User: The chemical problem at this site is that greasy patches and positive charge share one surface. Isoleucines, a leucine and a methionine lie among lysines and arginines, with histidines and a tyrosine close by. A binder has to cover the grease without leaving the charges unanswered. The target is a DUF4258 domain-containing protein from an uncultured archaeon.

Its sequence: MKIIFTNHAKVKFKILERHGFKITEDHIKETVENPASKTHGRKDRLIMQRPFDDTHMLRVICEVESNDNVKVIMFYPARRDRYEN

The binder is a nanobody, which reaches its target mainly through three loops, CDR1, CDR2 and CDR3. Both chains are numbered sequentially, not by an antibody scheme.

The starting nanobody: EVQLVESGGGLVQPGGSLRLSCAASGRTSDIFAMGWFRQAPGQEREFVALILWELGITDYSDSAKGRFTISRDNAKNTVYLQMNSLKPEDTGVYFCAALSVYSDTWDYWGQGTQVTVSS

Backbone model:
């Protein structure tokens, strides 16, 4: 499995880090490879989530390509109480 | 299918203030971020400000820092741009834009509202 980041997704790392969310490529890879939750979103996207810290899940929205590559479309921290029920 | 409608543009003297509004409708639960861009005649559209929808995190261009404030009214699905200490170089069409959680680019755009700063 190869995980692909768009240039636009990479800019989001910088914005989130500036505001205290140090999300790394390894956090995203772990979420894609070993999600605690995997659901289907719109436009054939997959929504994968894994605990990030005491208050947040890391949510990754991605597309699986025909060559088994995973393209990361979006990622952000989401509050746990919204997704644990 | 998010629709964006801007308002609040107009003519103002240098040093004045304006408040732009952008009302979002449709699939607003898909919105990751809202932003403002502007375009002067003969220029490329440039980033002004953004706000992350649920997180409330804001970011500004260098030209907007300290003068402009982006905010959101959750109950109205509306984003505001408060523009203070306006200068003639702020003149242009201001566009509201939305970034969906399902997209890696700004997919939704309003029609724009004219801001003219002139004595």
């Amino acid at each position: 499995m190869k995980i692909i980041f768009t240039n636009h997704a990479k800019v989001k790392f910088k914005i989130l880090e500036r505001h205290g969310f140090k999300i790394t490529e390894d956090h995203i890879k772990e979420t894609v490879e070993n999600p605690a939750s995997k659901t289907h979103g719109r436009k054939d996207r997959l929504i994968m989530q894994r605990p990030f810290d005491d208050t947040h899940m890391l949510r990754v929205i991605c597309e699986v390509e025909s060559n088994d590559n995973v393209k990361v479309i979006m990622f952000y921290p989401a509050r746990r109480d919204r997704y644990e029920n | 299918e998010v629709q964006l409608v801007e308002s609040g543009g107009g003519l103002v003297q240098p040093g004045g203030s304006l408040r732009l509004s952008c009302a979002a409708s449709g699939r607003t639960s898909d919105i990751f971020a809202m932003g403002w861009f502007r375009q002067a005649p003969g220029q490329e559209r440039e980033f002004v400000a953004l706000i992350l929808w649920e997180l409330g995190i804001t970011d500004y261009s260098d030209s907007a820092k300290g003068r402009f404030t982006i905010s959101r009214d959750n109950a109205k699905n509306t984003v505001y741009l408060q523009m203070n200490s306006l200068k003639p170089e702020d003149t242009g069409v201001y566009f509201c834009a939305a970034l969906s959680v399902y997209s890696d680019t700004w997919d939704y755009w309003g029609q724009g509202t004219q801001v003219t700063v002139s004595s």

What is known about how it sits on the target?

Model: Very little: the modelling finds no binding pose for the starting design that can be trusted. Everything said here about structure or binding is computed, and nothing has been measured. That starting design is the first baseline, and a substitution joins the baseline only when its design is predicted to bind better.

User: Begin with CDR3. What happens to binding if we go with L99N/Y102W, which trades a greasy side chain for a polar one and one aromatic for a larger one?

Model: It is predicted to improve, by a large margin, so both substitutions are carried forward. The model now settles on a pose. In it, the binder's Asn99 hydrogen-bonds to the target's His8, while Trp102 lies over Gly41, Arg42, Arg45, Ile47 and Ile61, and its backbone hydrogen-bonds to Arg45. A polar side chain suits a histidine, and a broad aromatic suits a mixed patch of grease and arginine. Since the two changes arrive together and the old pose is unknown, the gain can't be divided between them.

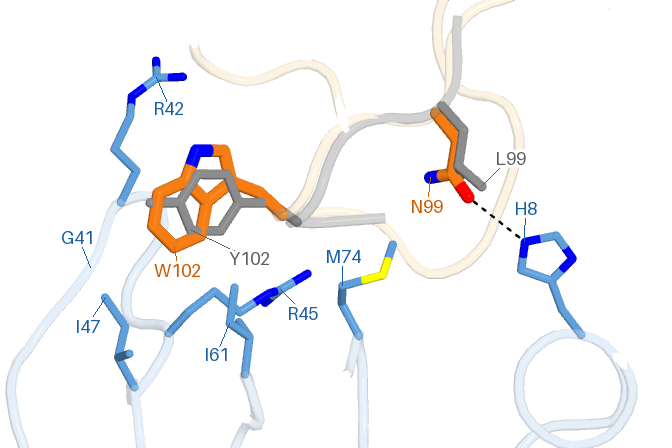
L99N/Y102W in close-up, with the old side chains gray, the new ones orange and the target's residues, including His8, Arg42, Arg45 and Ile61, blue. Throughout, dashed lines are the polar contacts of just the one model drawn; some don't hold up in repeat predictions, and the text doesn't count them.

User: Is the W102Y design, which puts tyrosine back but keeps Asn99, worse at binding the target than the baseline?

Model: Yes, it is predicted to be worse, and the baseline keeps Trp102. Tyr102 still covers Gly41, Arg42, Arg45 and Ile61, and the backbone bond to Arg45 survives. Its side chain even gains a hydrogen bond to the backbone of Arg42. What goes missing is the contact with Ile47. The likely reason is tyrosine's smaller aromatic surface, which the new hydrogen bond doesn't seem to repay.

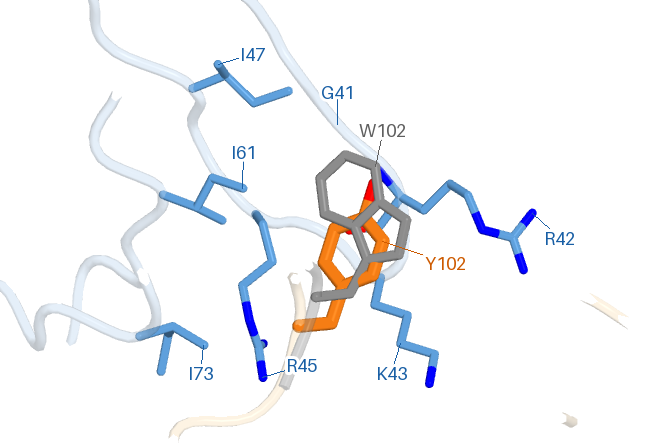
W102Y in close-up, with Gly41, Arg42, Arg45, Ile47 and Ile61 of the target.

User: If S100T were made, adding one methyl group in CDR3, would binding to the target suffer?

Model: Yes, binding is predicted to suffer badly, so Ser100 stays. In the baseline Ser100 makes only slight contact with the target's Met74, and with threonine there the model no longer finds a trustworthy pose. So little contact can't explain so large a loss. The added bulk may disturb the loop, but that is a guess.

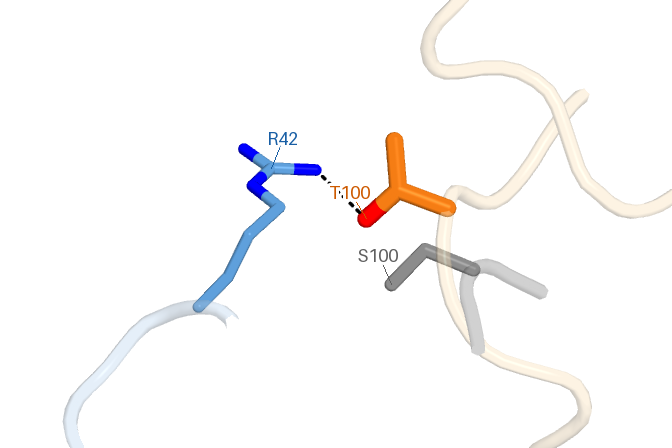
S100T in close-up, with the target's Arg42.

User: Could you advise me whether S100T/T105S, which adds that methyl at 100 and removes one at 105, weakens or strengthens the grip of this binder on the target?

Model: It weakens the predicted grip, again by a wide margin, and neither substitution is kept. Thr105 in CDR3 only grazes His8 in the baseline, and this design has no dependable pose to compare. S100T alone is also far worse, so the serine at 105 evidently doesn't rescue it. What T105S does by itself remains unknown.

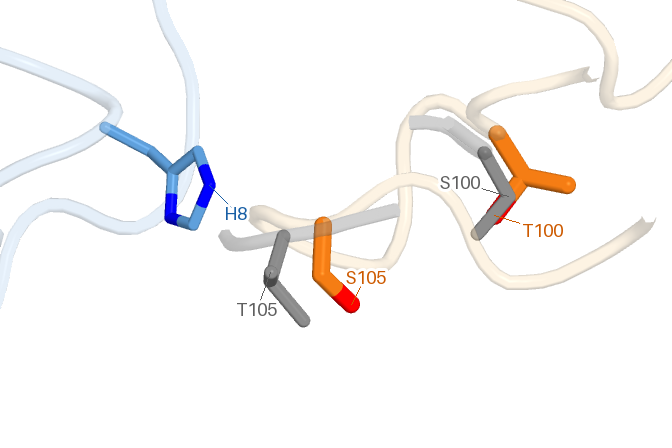
S100T/T105S in close-up, with the target's His8.

User: What happens to binding if we go with L55T/V101A, which trims a greasy side chain in CDR2 and another in CDR3?

Model: It is predicted to get much weaker, and the baseline keeps Leu55 and Val101. There, Leu55 rests on the target's Phe21 and Pro77, and Val101 on Ile61 and Tyr76. The variant has no reliable pose. Both replacements offer less greasy surface to greasy or aromatic neighbors, which probably hurts, though the pair doesn't show which loss matters more.

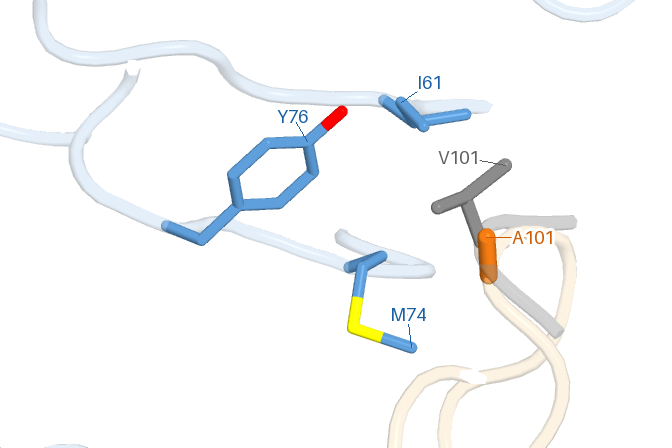
V101A, one of the two substitutions, in close-up with Ile61, Met74 and Tyr76 of the target.

User: Is the R27L/F32L design, with leucine replacing a charged and an aromatic residue in CDR1, worse at binding the target than the baseline?

Model: Yes, it is predicted to be worse, so Arg27 and Phe32 remain. Arg27 lies against the target's Arg42 despite their like charges, and Phe32 covers Lys12, Met74 and Tyr76. With both changed, the pose is no longer trustworthy. Removing a like charge might be expected to help, but any such relief doesn't outweigh the rest. Losing the aromatic ring of Phe32 is a plausible cost, though the pair leaves that unproven.

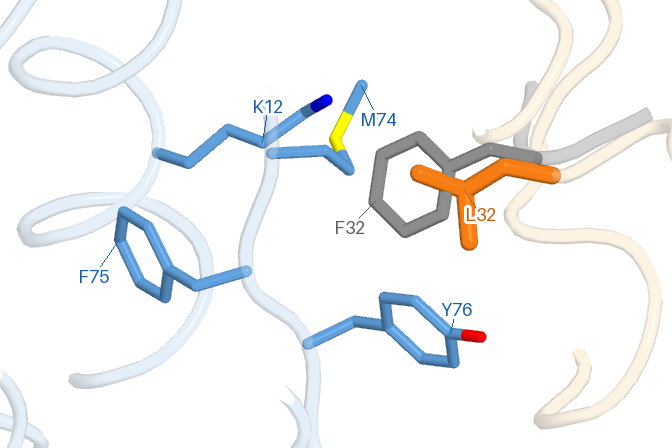
F32L, one of the two substitutions, in close-up with Lys12, Met74 and Tyr76 of the target.

User: If V101W were made, putting the largest aromatic side chain at that CDR3 position, would binding to the target suffer?

Model: Yes, binding is predicted to suffer severely, and Val101 stays. The valine sits against Ile61 and Tyr76, a pairing that might seem to welcome an aromatic. With tryptophan, however, no dependable pose emerges. The side chain may simply be too big for the space, although without a pose that can't be checked.

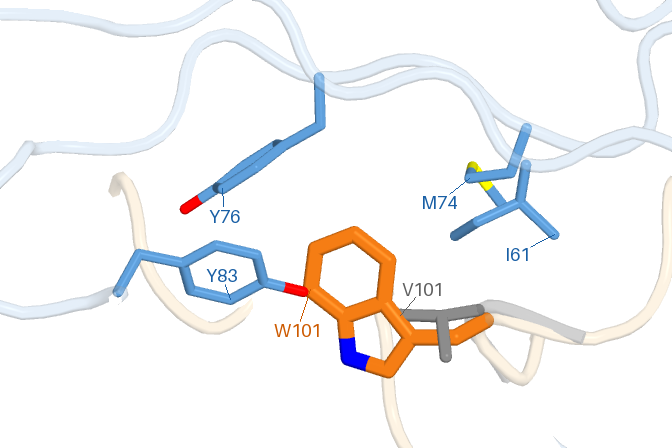
V101W in close-up, with Ile61, Met74, Tyr76 and Tyr83 of the target.

User: Could you advise me whether V101Y, a smaller aromatic at the same position, weakens or strengthens the grip of this binder on the target?

Model: It strengthens the predicted grip, and Tyr101 joins the baseline. Tyr101 touches the same two target residues as valine did, Ile61 and Tyr76. Elsewhere, the binder's Asp30 now packs against Arg42, and Trp102 extends to Lys43. An aromatic of middling size seems to suit this spot, offering more surface than valine and less bulk than tryptophan.

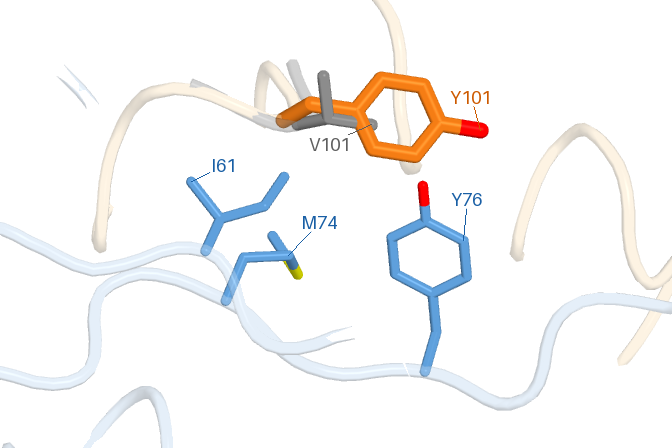
V101Y in close-up, with Ile61, Met74 and Tyr76 of the target.

User: What happens to binding if we go with D104Y, which swaps an acid in CDR3 for an aromatic?

Model: It is predicted to get far weaker, so Asp104 is retained. Asp104 forms a salt bridge with the target's Lys71 and also packs on Thr6 and Ile73. Tyrosine carries no negative charge to answer the lysine, which is the probable reason for the loss. The variant's own pose is too uncertain to show what replaces those contacts.

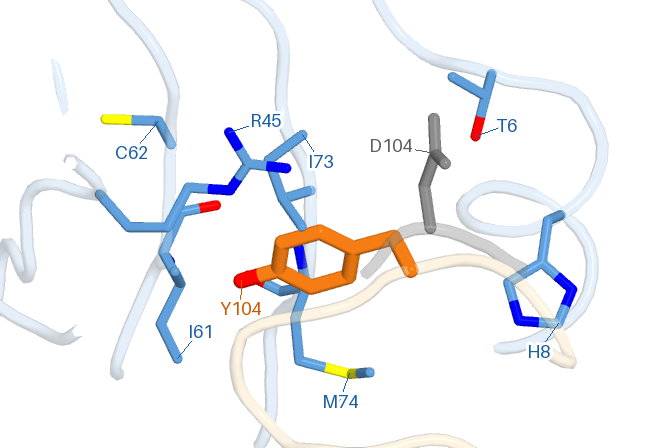
D104Y laid onto the baseline's pose, with Thr6, His8, Ile73 and Met74 among the target residues drawn.

User: Is the L52M design, which exchanges one greasy side chain in CDR2 for a more flexible one, worse at binding the target than the baseline?

Model: No, it is predicted to be better, and Met52 is carried forward. Leu52 only skims the target's Leu16, whereas Met52 packs on Lys12, Ile15 and Leu16. Methionine's long, flexible side chain plausibly lets it cover more of this largely greasy patch.

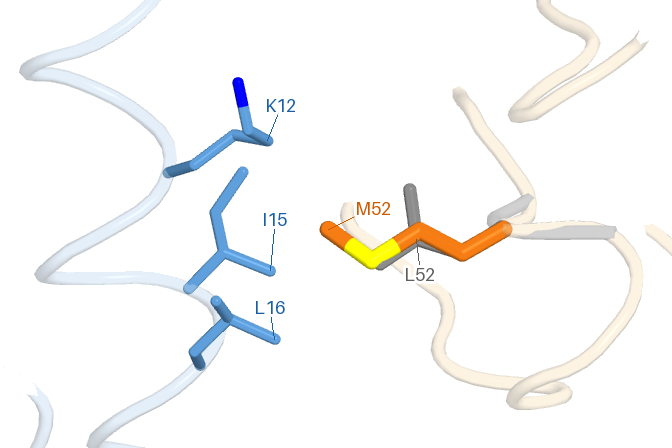
L52M in close-up, with Lys12, Ile15 and Leu16 of the target.

User: If Y108W were made, enlarging an aromatic late in CDR3, would binding to the target suffer?

Model: Yes, binding is predicted to suffer, and Tyr108 stays in the baseline. Tyr108 has only a glancing contact with the target's Lys43, and Trp108 holds no lasting contact at all. Losing so slight a touch hardly accounts for the result, so the cause stays open.

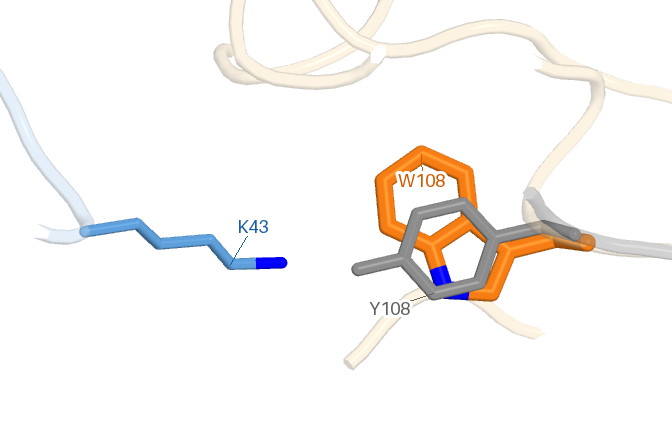
Y108W in close-up, with the target's Lys43.

User: Could you advise me whether D104L, a greasy side chain where the acid sits, weakens or strengthens the grip of this binder on the target?

Model: It weakens the predicted grip greatly, and Asp104 stays once more. The baseline's salt bridge to Lys71 can't form with leucine, and the model gives no trustworthy pose for the variant. Leucine is close to aspartate in size, so the missing charge is the likelier culprit. That reading also fits the result for D104Y.

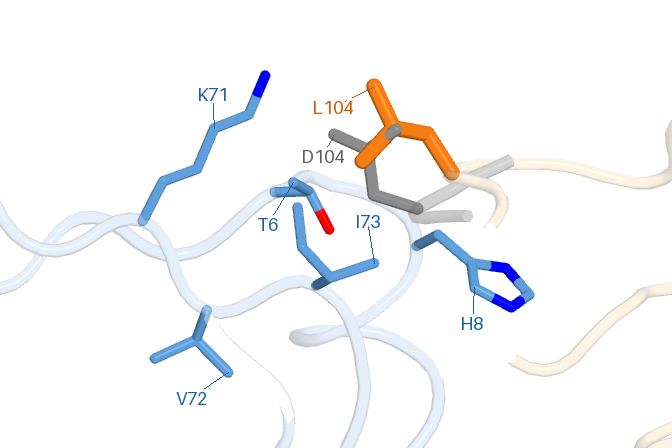
D104L in close-up, with Thr6, His8, Lys71 and Ile73 of the target.

User: What happens to binding if we go with N99T, another polar side chain at that CDR3 position?

Model: It is predicted to get much weaker, so Asn99 is kept. Asn99 hydrogen-bonds to His8, while Thr99 keeps no stable contact with the target. Polarity alone is apparently not enough here. Threonine's shorter side chain may fail to serve the histidine as asparagine does.

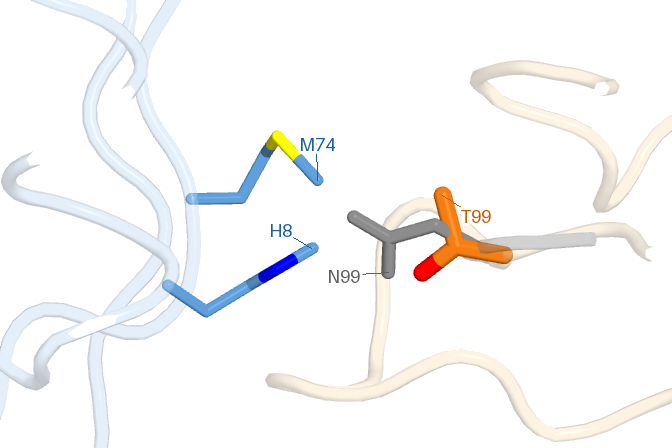
N99T in close-up, with His8 and Met74 of the target.

User: Is the N99I design, which turns the same position greasy, worse at binding the target than the baseline?

Model: Yes, it is predicted to be worse, and Asn99 holds its place. Ile99 does find a greasy partner in Met74, but the hydrogen bond to His8 is gone, and the binder's Trp106 also loses its packing on that histidine. The new greasy contact probably can't make up for what His8 loses.

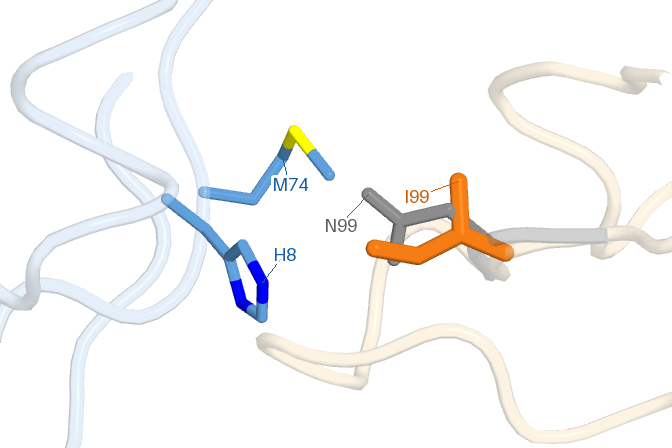
N99I in close-up, with His8 and Met74 of the target.

User: If D30L were made, removing an acid from CDR1, would binding to the target suffer?

Model: Yes, binding is predicted to suffer, so Asp30 remains. Asp30 both packs on Arg42 and forms a salt bridge with it. Leu30 keeps the packing but not the charge pairing. Arg27 also loses its contact with Arg42, and Tyr101 its contact with Ile61. The lost negative charge is the simplest explanation.

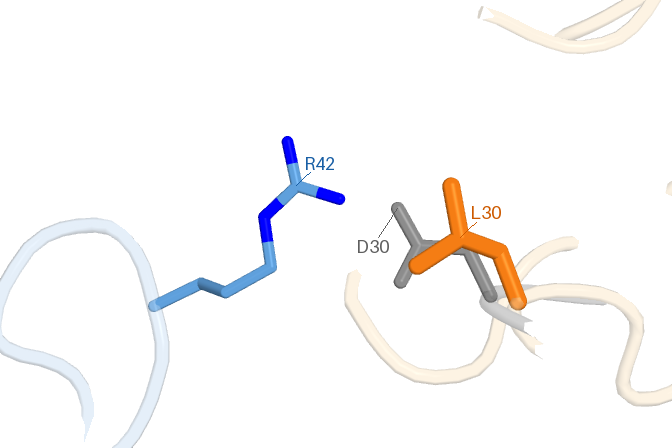
D30L in close-up, with the target's Arg42.

User: Could you advise me whether I57S/W106H, which makes one CDR2 and one CDR3 position smaller and more polar, weakens or strengthens the grip of this binder on the target?

Model: It weakens the predicted grip severely, and Ile57 and Trp106 both stay. In the baseline Ile57 covers His19 and Phe21, and Trp106 packs on His8. The variant has no reliable pose. Both changes give up greasy or aromatic surface, a likely cost, but the two effects can't be separated.

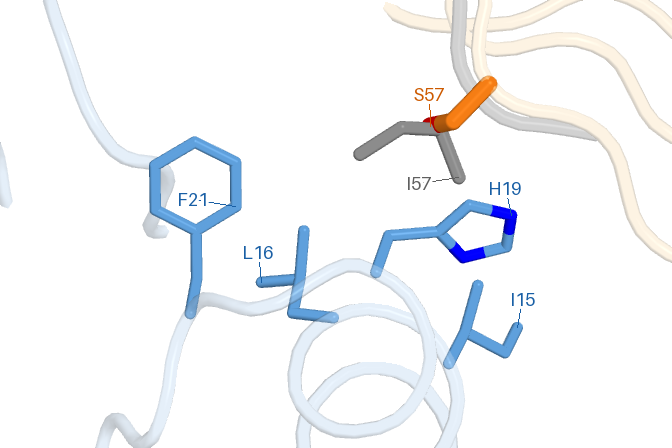
I57S, one of the two substitutions, laid onto the baseline's pose with Ile15, Leu16, His19 and Phe21 of the target.

User: Which design stands as the overall best, and what is its sequence?

Model: It is the baseline carrying L99N/Y102W, V101Y and L52M, predicted to bind far better than the starting design and with a pose the model trusts.

The best design: EVQLVESGGGLVQPGGSLRLSCAASGRTSDIFAMGWFRQAPGQEREFVALIMWELGITDYSDSAKGRFTISRDNAKNTVYLQMNSLKPEDTGVYFCAANSYWSDTWDYWGQGTQVTVSS

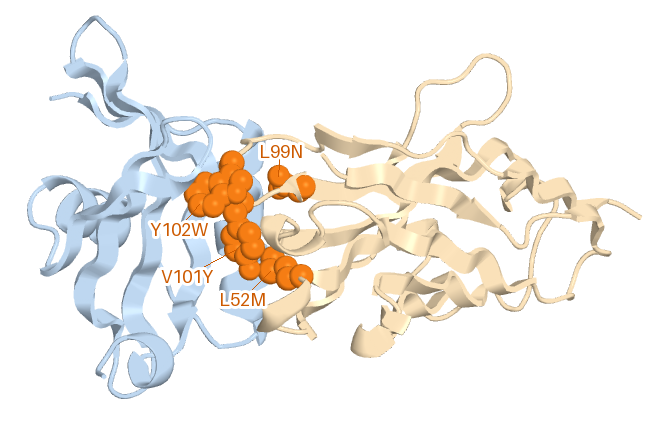
The whole complex of the best design, with the target pale blue, the binder pale orange and the side chains that differ from the start shown as orange spheres.

User: What, then, does this target want from a binder?

Model: The predictions favor acids facing the target's positive charges. Asp104 answers Lys71, and both uncharged replacements fare far worse; Asp30 answers Arg42, and leucine there is worse. Asp59 in CDR2 pairs with Arg18 and packs on Ile15, but no substitution tests it.

They also favor fitted aromatics in CDR3. Position 102 prefers tryptophan to tyrosine over the Gly41 to Ile61 patch, while position 101 prefers tyrosine to valine or tryptophan. Position 99 wants asparagine for His8, since threonine and isoleucine both lose. In CDR2, position 52 does better with methionine than leucine against Lys12, Ile15 and Leu16.

Leu55, Ile57, Phe32 and Trp106 appear to supply useful greasy or aromatic cover, and Arg27 sits on Arg42, but these were changed only in pairs, so their separate worth is uncertain. What to avoid is stripping acids from the lysine and arginine contacts, or assuming that a larger side chain must grip better. Ser100 and Tyr108 are also best left alone, even though their slight contacts don't explain why.